The surface of ClpS covered by this nanobody is made of two helices and an adjoining loop, with a hydrophobic patch bordered by polar side chains and backbone groups. All structures and binding effects described here are predicted by computation, and none has been measured.

Target, the ATP-dependent Clp protease adapter protein ClpS: MVMVVNTSSPSPGGAAVIEKQSERVRKRSPRYKVLLHNDPVNTMEYVVTTLQQVVPQLSEQDAMAVMLEAHNTGVGLVIVCDLEPAEFYCETLKAKGLTSTLEPES

Starting nanobody (VHH): QLQLVESGGGLVQAGGSLRLSCTASGSAYIMGWFRQGPGKEREFVASILIGSDITYYVDSVKGRFTISRDNAKNTLYLQMNSLKSEDTAVYYCAASLEGPFGPYPHWGKGTRVTVSS

The two are predicted to dock like this:
């Protein structure tokens, strides 16, 4: 029917009269870069394999490209996503012995 | 011990083209090009992952430079088109062998490229 969804239900005592519903305010989720940093301990093969394990949407070619970028410049961009998955990826990469950080996209 | 020998440098006018070559005495896992302009630190230009041929370029050369390799001759190329005065530098070939994820341990002596306006 009418597709306007109120952000809150009226309380039993508070909305007796015609309370025009507040427009729902949409907040845009901030986006984060998950970064892989160069390190001299891990092998190139381990880095590629681990990137795919942690971020399964990365193809082998994608993971190789991230590894190559980090190898050449010191840092490679793994993925841009919302904060919660970015934190998961970053922490999981660190748990597997890689060096990872987060940055806001903007 | 891996040896890298660059050639193909020279003087060229802005807008022109050059192709650099780097001959390697053995196999590498990654090969790349770096450059050092007057009074500047050495900077990365382009690299290629041997076998898969995945490439990476610094932003300032994307669309103008192409890295490639001739496997039969163990030779790395850098085709440089639409050259600018900012591209003036000594260009170094570098290589990383199988192993640790990190810096390039093998370097050539460099070849000079001068781009005149």
């Amino acid at each position: 029917m009418v597709m306007v969804v109120n952000t809150s239900s009226p309380s039993p005592g508070g909305a007796a009269v015609i309370e025009k519903q507040s427009e729902r305010v949409r907040k845009r989720s901030p986006r984060y870069k998950v970064l892989l940093h160069n390190d001299p301990v891990n092998t190139m093969e381990y880095v590629v394999t681990t990137l795919q394990q942690v971020v399964p949407q990365l193809s082998e070619q994608d993971a190789m490209a991230v590894m190559l970028e980090a190898h050449n410049t010191g840092v490679g961009l793994v993925i841009v996503c919302d904060l919660e998955p970015a934190e998961f990826y970053c922490e999981t990469l660190k748990a597997k012995g890689l060096t990872s950080t987060l940055e806001p996209e903007s | 011990q891996l040896q890298l020998v660059e050639s193909g440098g020279g003087l060229v006018q802005a807008g022109g083209s050059l192709r650099l070559s780097c001959t390697a005495s053995g196999s590498a896992y990654i090969m790349g090009w770096f450059r050092q302009g007057p009074g500047k630190e050495r900077e990365f230009v382009a690299s290629i992952l041997i076998g898969s041929d995945i490439t990476y370029y610094v932003d300032s050369v994307k669309g103008r430079f192409t890295i490639s390799r001739d496997n039969a001759k163990n030779t790395l190329y850098l085709q440089m088109n639409s050259l600018k005065s900012e591209d003036t530098a000594v260009y170094y070939c570098a290589a990383s062998l199988e192993g640790p994820f990190g810096p390039y341990p093998h370097w050539g002596k460099g070849t000079r490229v001068t781009v005149s306006s």

Numbering runs sequentially along each chain and follows no antibody scheme. Residues belong to the binder unless assigned to ClpS or the target.

In the starting design, F101 of CDR3 sits among target residues that include L36, V47, M67 and A70. Y29 and I30 cover ClpS M44, while L49, I54 and Y56 lie along the target helix bearing M64 and L68. S47 and Y104 both hydrogen-bond to target N72.

The first design carries P103G and is predicted to improve binding. The proline only grazes ClpS H71, whereas the glycine makes a backbone hydrogen bond to it, and L49 gains contact with target L68. Removing the proline ring frees an amide NH and loosens the backbone, either of which could allow the new bond. This design becomes the running best.

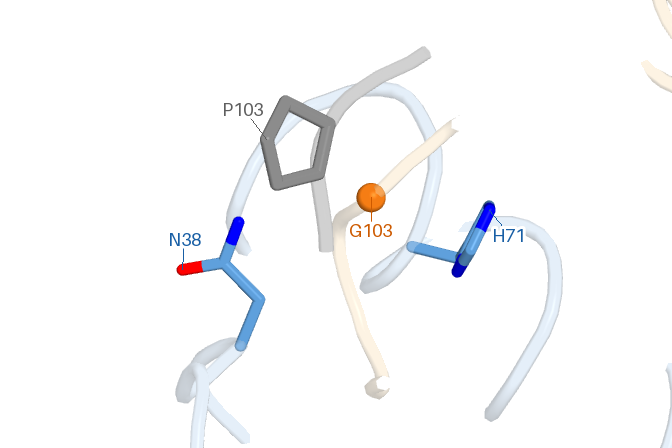
P103G beside ClpS N38 and H71, with the old side chain in gray, the new one in orange and target residues in blue. These views use one predicted model apiece and draw its polar contacts as dashes; the text counts only contacts that most of the models share.

Adding I54D leaves predicted affinity essentially unchanged. The isoleucine rests against target Q61 and M64; the aspartate keeps only M64, and I30, L49 and Y56 each lose a contact. Tolerance of so different a side chain suggests a position at the solvent-exposed rim. The mutation is not kept.

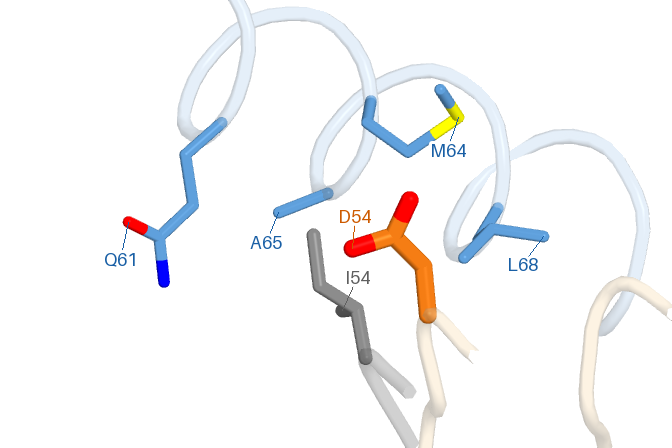
I54D with target Q61, M64, A65 and L68.

G99D is predicted to destabilize the complex relative to the running best. The glycine lies at the edge of contact with ClpS T43 and M44, and the aspartate just brushes T43. Y104 gains packing against target N72, but I30, L49 and I54 each give up a contact. A carboxylate may be unwelcome so near the target's acidic E45, and glycine stays.

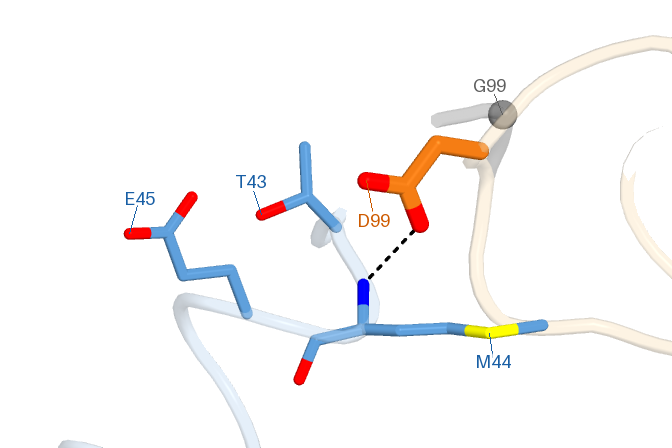
G99D with target T43, M44 and E45.

With Y104F, predicted affinity decreases sharply. The tyrosine lays its ring against target H71 and hydrogen-bonds to N72, while the phenylalanine design cannot be placed reliably on ClpS. Only a hydroxyl is removed, so the hydrogen bond is the likely loss, though there are no new contacts to check this against. Tyrosine is retained.

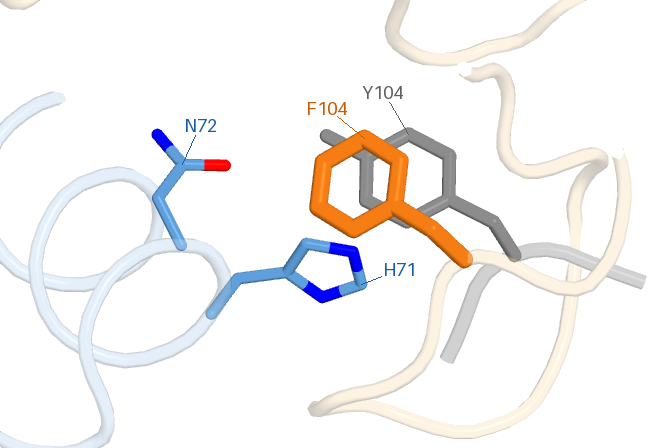
Y104F with ClpS H71 and N72.

The G102A design outperforms the running best in silico. Alanine preserves the glycine's backbone hydrogen bond to target H71 and adds packing against target P40. F101 also gains a backbone-to-backbone hydrogen bond with ClpS D39, and F44 and Y56 gain contacts as I30, L49 and I54 lose some. The methyl plausibly fills a small gap and steadies the loop. G102A is carried forward with P103G.

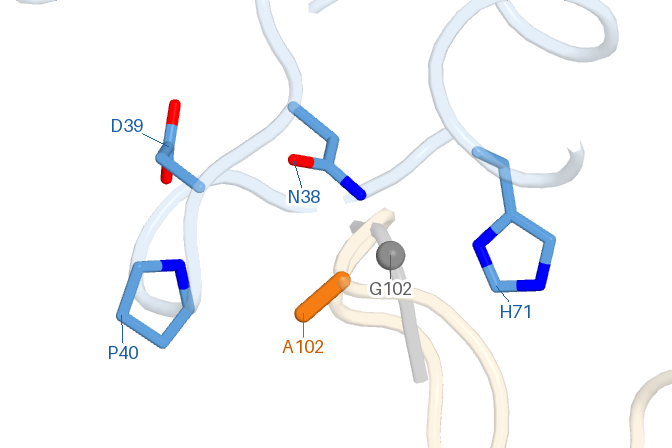
G102A with target N38, D39, P40 and H71.

Y56W is predicted to impair binding severely. The tyrosine spans ClpS A65, L68 and E69, and the tryptophan trades A65 for target T73. L49 regains target M67, but F44 loses target T73 and F101 loses its packing against target D39 and N42. The larger indole may shift how the nanobody sits on the helix. The mutation is dropped.

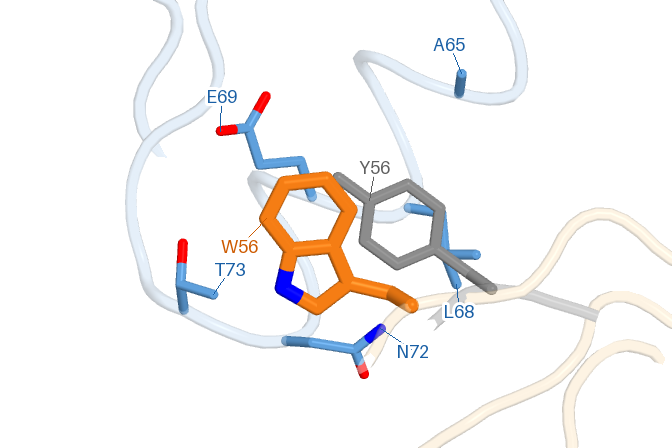
Y56W with ClpS A65, L68, E69, N72 and T73.

Next comes F101M, which underperforms in silico by a wide margin. Methionine keeps both backbone hydrogen bonds, to target D39 and N42, and reaches target M44, but it no longer packs against ClpS L36, H37 or N42. A thin, flexible chain probably fills this pocket less completely than a rigid ring, so hydrophobicity alone seems insufficient. Phenylalanine stays.

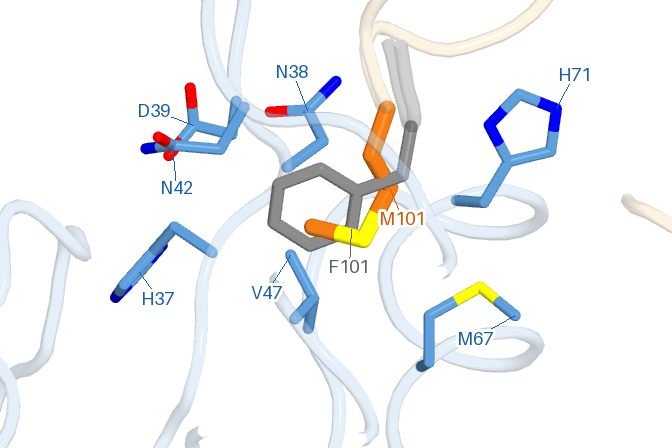
F101M among target H37, N38, D39, N42, V47, M67 and H71.

Y104K is predicted to destabilize the complex greatly. In the running best, the tyrosine touches ClpS H71 and N72 and hydrogen-bonds to the latter; with lysine, no trustworthy arrangement of the complex emerges. Lysine can donate hydrogen bonds, but it is charged and has no ring. Together with Y104F, this suggests that the site needs a ring bearing a hydroxyl. The running best stands.

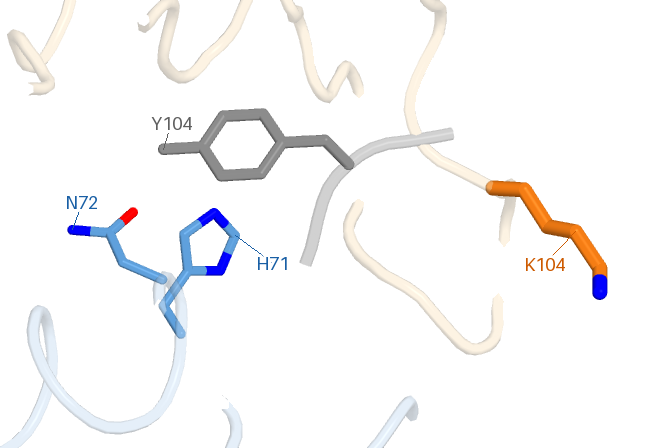
Y104K laid onto the earlier design's pose, with target H71 and N72.

G99D is tried again, now alongside A102, and predicted affinity decreases steeply. In this background the glycine has a backbone hydrogen bond with ClpS M44. Aspartate keeps it and adds packing against target T43, yet Y56, P100 and F101 lose packing against target A65, P40 and D39, respectively. Charge near target E45 is again a possible cause, and the mutation is again discarded.

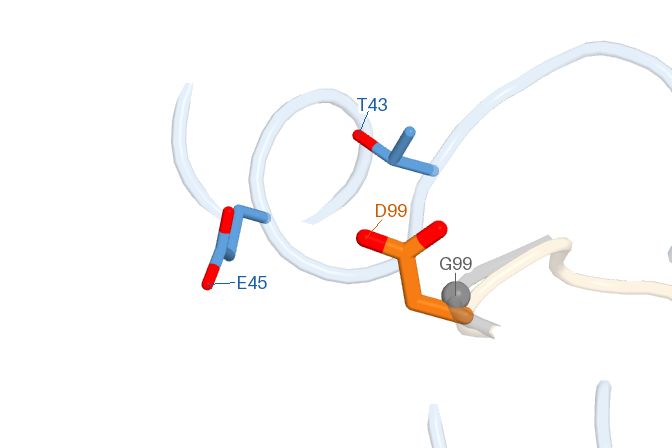
G99D with ClpS T43 and E45.

P100S is predicted to stabilize the complex. The proline presses against target P40, whereas the serine only skims that residue and others nearby. The gains appear at A102, whose backbone now hydrogen-bonds to ClpS N38 and D39 in place of H71, although F101 loses some packing. The benefit therefore looks indirect: without the proline, CDR3 may pair more easily with the target loop. P100S joins G102A and P103G in the running best.

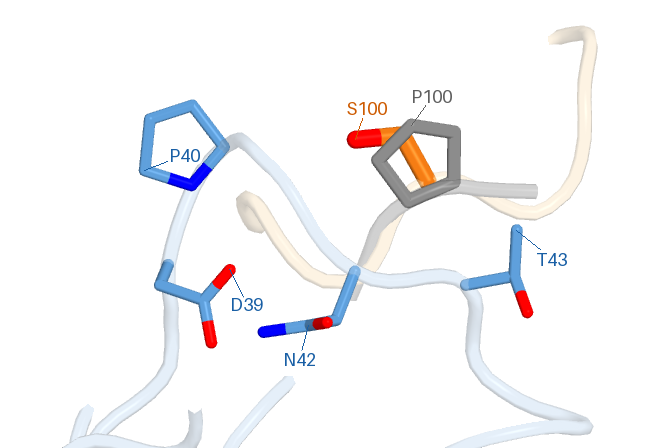
P100S with target D39, P40, N42 and T43.

The F101R design heavily underperforms in silico. The phenylalanine is surrounded by ClpS L36, H37, N38, V47, M67, A70 and H71, and the arginine design yields no dependable model of the complex. Burying a positive charge in this largely nonpolar pocket is probably too costly. It is not carried forward.

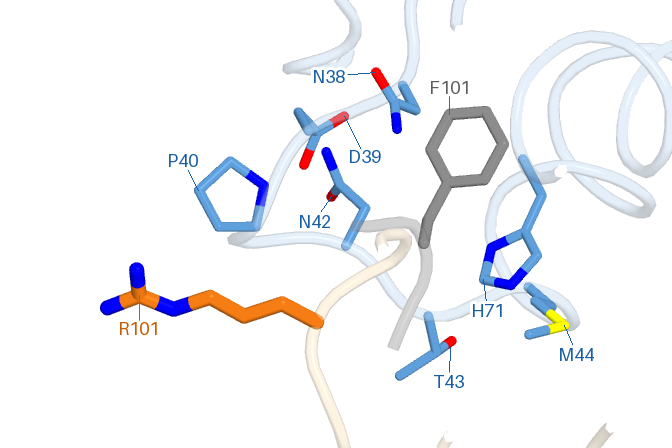
F101R laid onto the earlier design's pose, with target N38, D39, P40, N42, T43, M44 and H71.

Predicted affinity decreases with Y29I. The tyrosine lies against ClpS M44, which the isoleucine hardly reaches. I30 also loses that methionine, and Y56 loses target A65. Aromatic rings pair well with methionine, and the shorter, branched side chain appears to leave it uncovered. Y29 is kept.

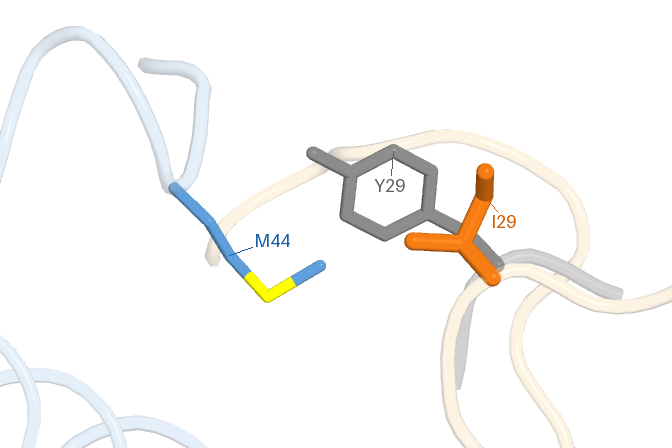
Y29I beside target M44.

A102T is predicted to impair binding. Threonine retains the packing against target P40 and the backbone bond with target D39, but the bond to ClpS N38 disappears, as does the contact of Y56 with target A65. Since alanine is favored over both glycine and threonine, there seems to be room for a methyl and little more. Alanine remains.

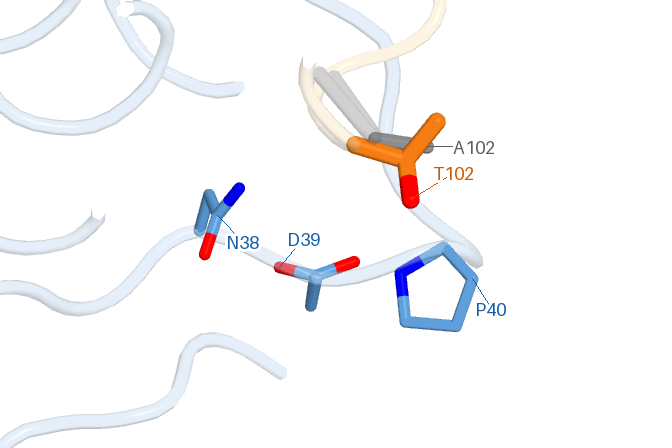
A102T with the old binder laid onto the new pose, beside ClpS N38, D39 and P40.

L49I performs about the same as the running best in silico. Both isomers contact target L68, so either shape appears to serve. A102 loses its hydrogen bond to ClpS N38 here too, which cautions against blaming that bond alone for the A102T result. Leucine is left in place.

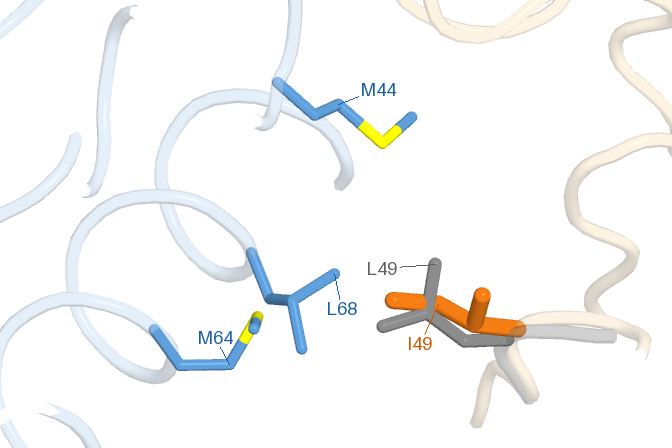
L49I with target M44, M64 and L68.

G99S has no appreciable effect on predicted binding. Serine makes the same backbone hydrogen bond with ClpS M44 as glycine, and no other contact changes. A small neutral side chain evidently fits, pointing to charge or extra bulk as the trouble with aspartate. The running best keeps glycine.

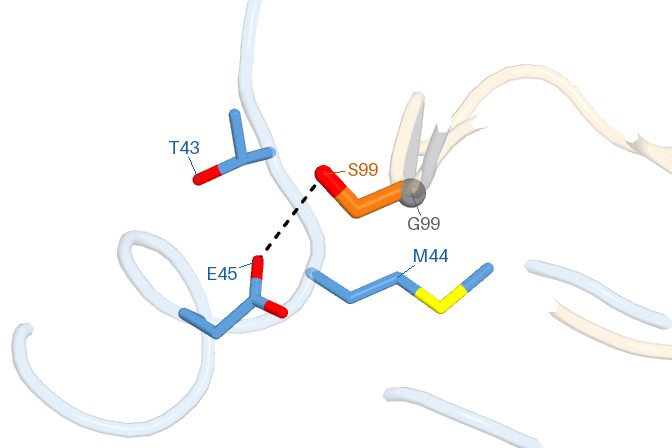
G99S with ClpS T43, M44 and E45.

The Y56N design underperforms the running best in silico. Asparagine still touches target L68 and adds a hydrogen bond to target N72, but gives up ClpS A65 and E69. I30 also loses target H71, and A102 its bond to target N38. The new polar contact apparently cannot replace a broad ring lying on the helix, and the mutation is set aside.

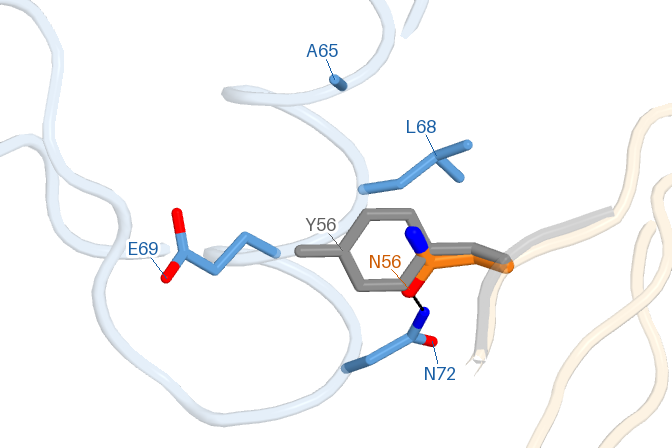
Y56N with target A65, L68, E69 and N72.

The best design overall combines P100S, G102A and P103G. It far outperforms the starting nanobody in silico, and its interface is modelled with confidence.

Final sequence: QLQLVESGGGLVQAGGSLRLSCTASGSAYIMGWFRQGPGKEREFVASILIGSDITYYVDSVKGRFTISRDNAKNTLYLQMNSLKSEDTAVYYCAASLEGSFAGYPHWGKGTRVTVSS

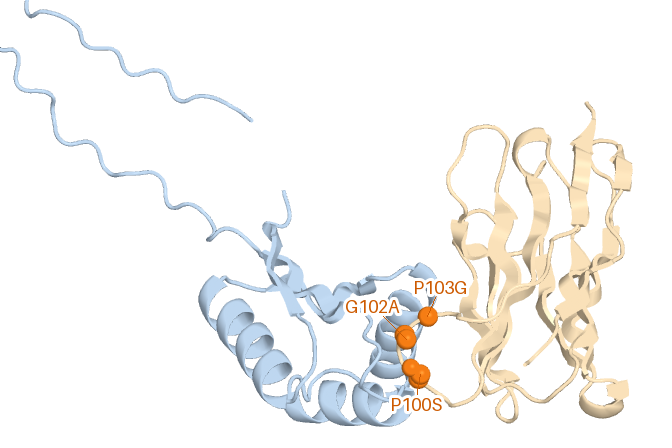
The whole final complex, with ClpS in pale blue, the nanobody in pale orange and the side chains that differ from the start as orange spheres.

Against this face of ClpS, the predictions favor a binder built around aromatic side chains. Phenylalanine at 101 fills the pocket lined by target L36, V47, M67 and A70, and tyrosine at 104 offers a ring to target H71 and a hydrogen bond to N72. Tyrosine at 56 lies across target A65, L68 and E69, and tyrosine at 29 covers target M44. Around F101, small residues are favored: serine at 100, alanine at 102 and glycine at 103, in a loop whose backbone hydrogen-bonds to ClpS N38, D39, N42, M44 and H71.

Isoleucine at 49, aspartate at 54 and serine at 99 are tolerated without predicted benefit. The predictions disfavor proline at 100 or 103, aspartate at 99, threonine at 102, and every tested replacement of the aromatic residues at 29, 56, 101 and 104, even changes as modest as Y104F and Y56W.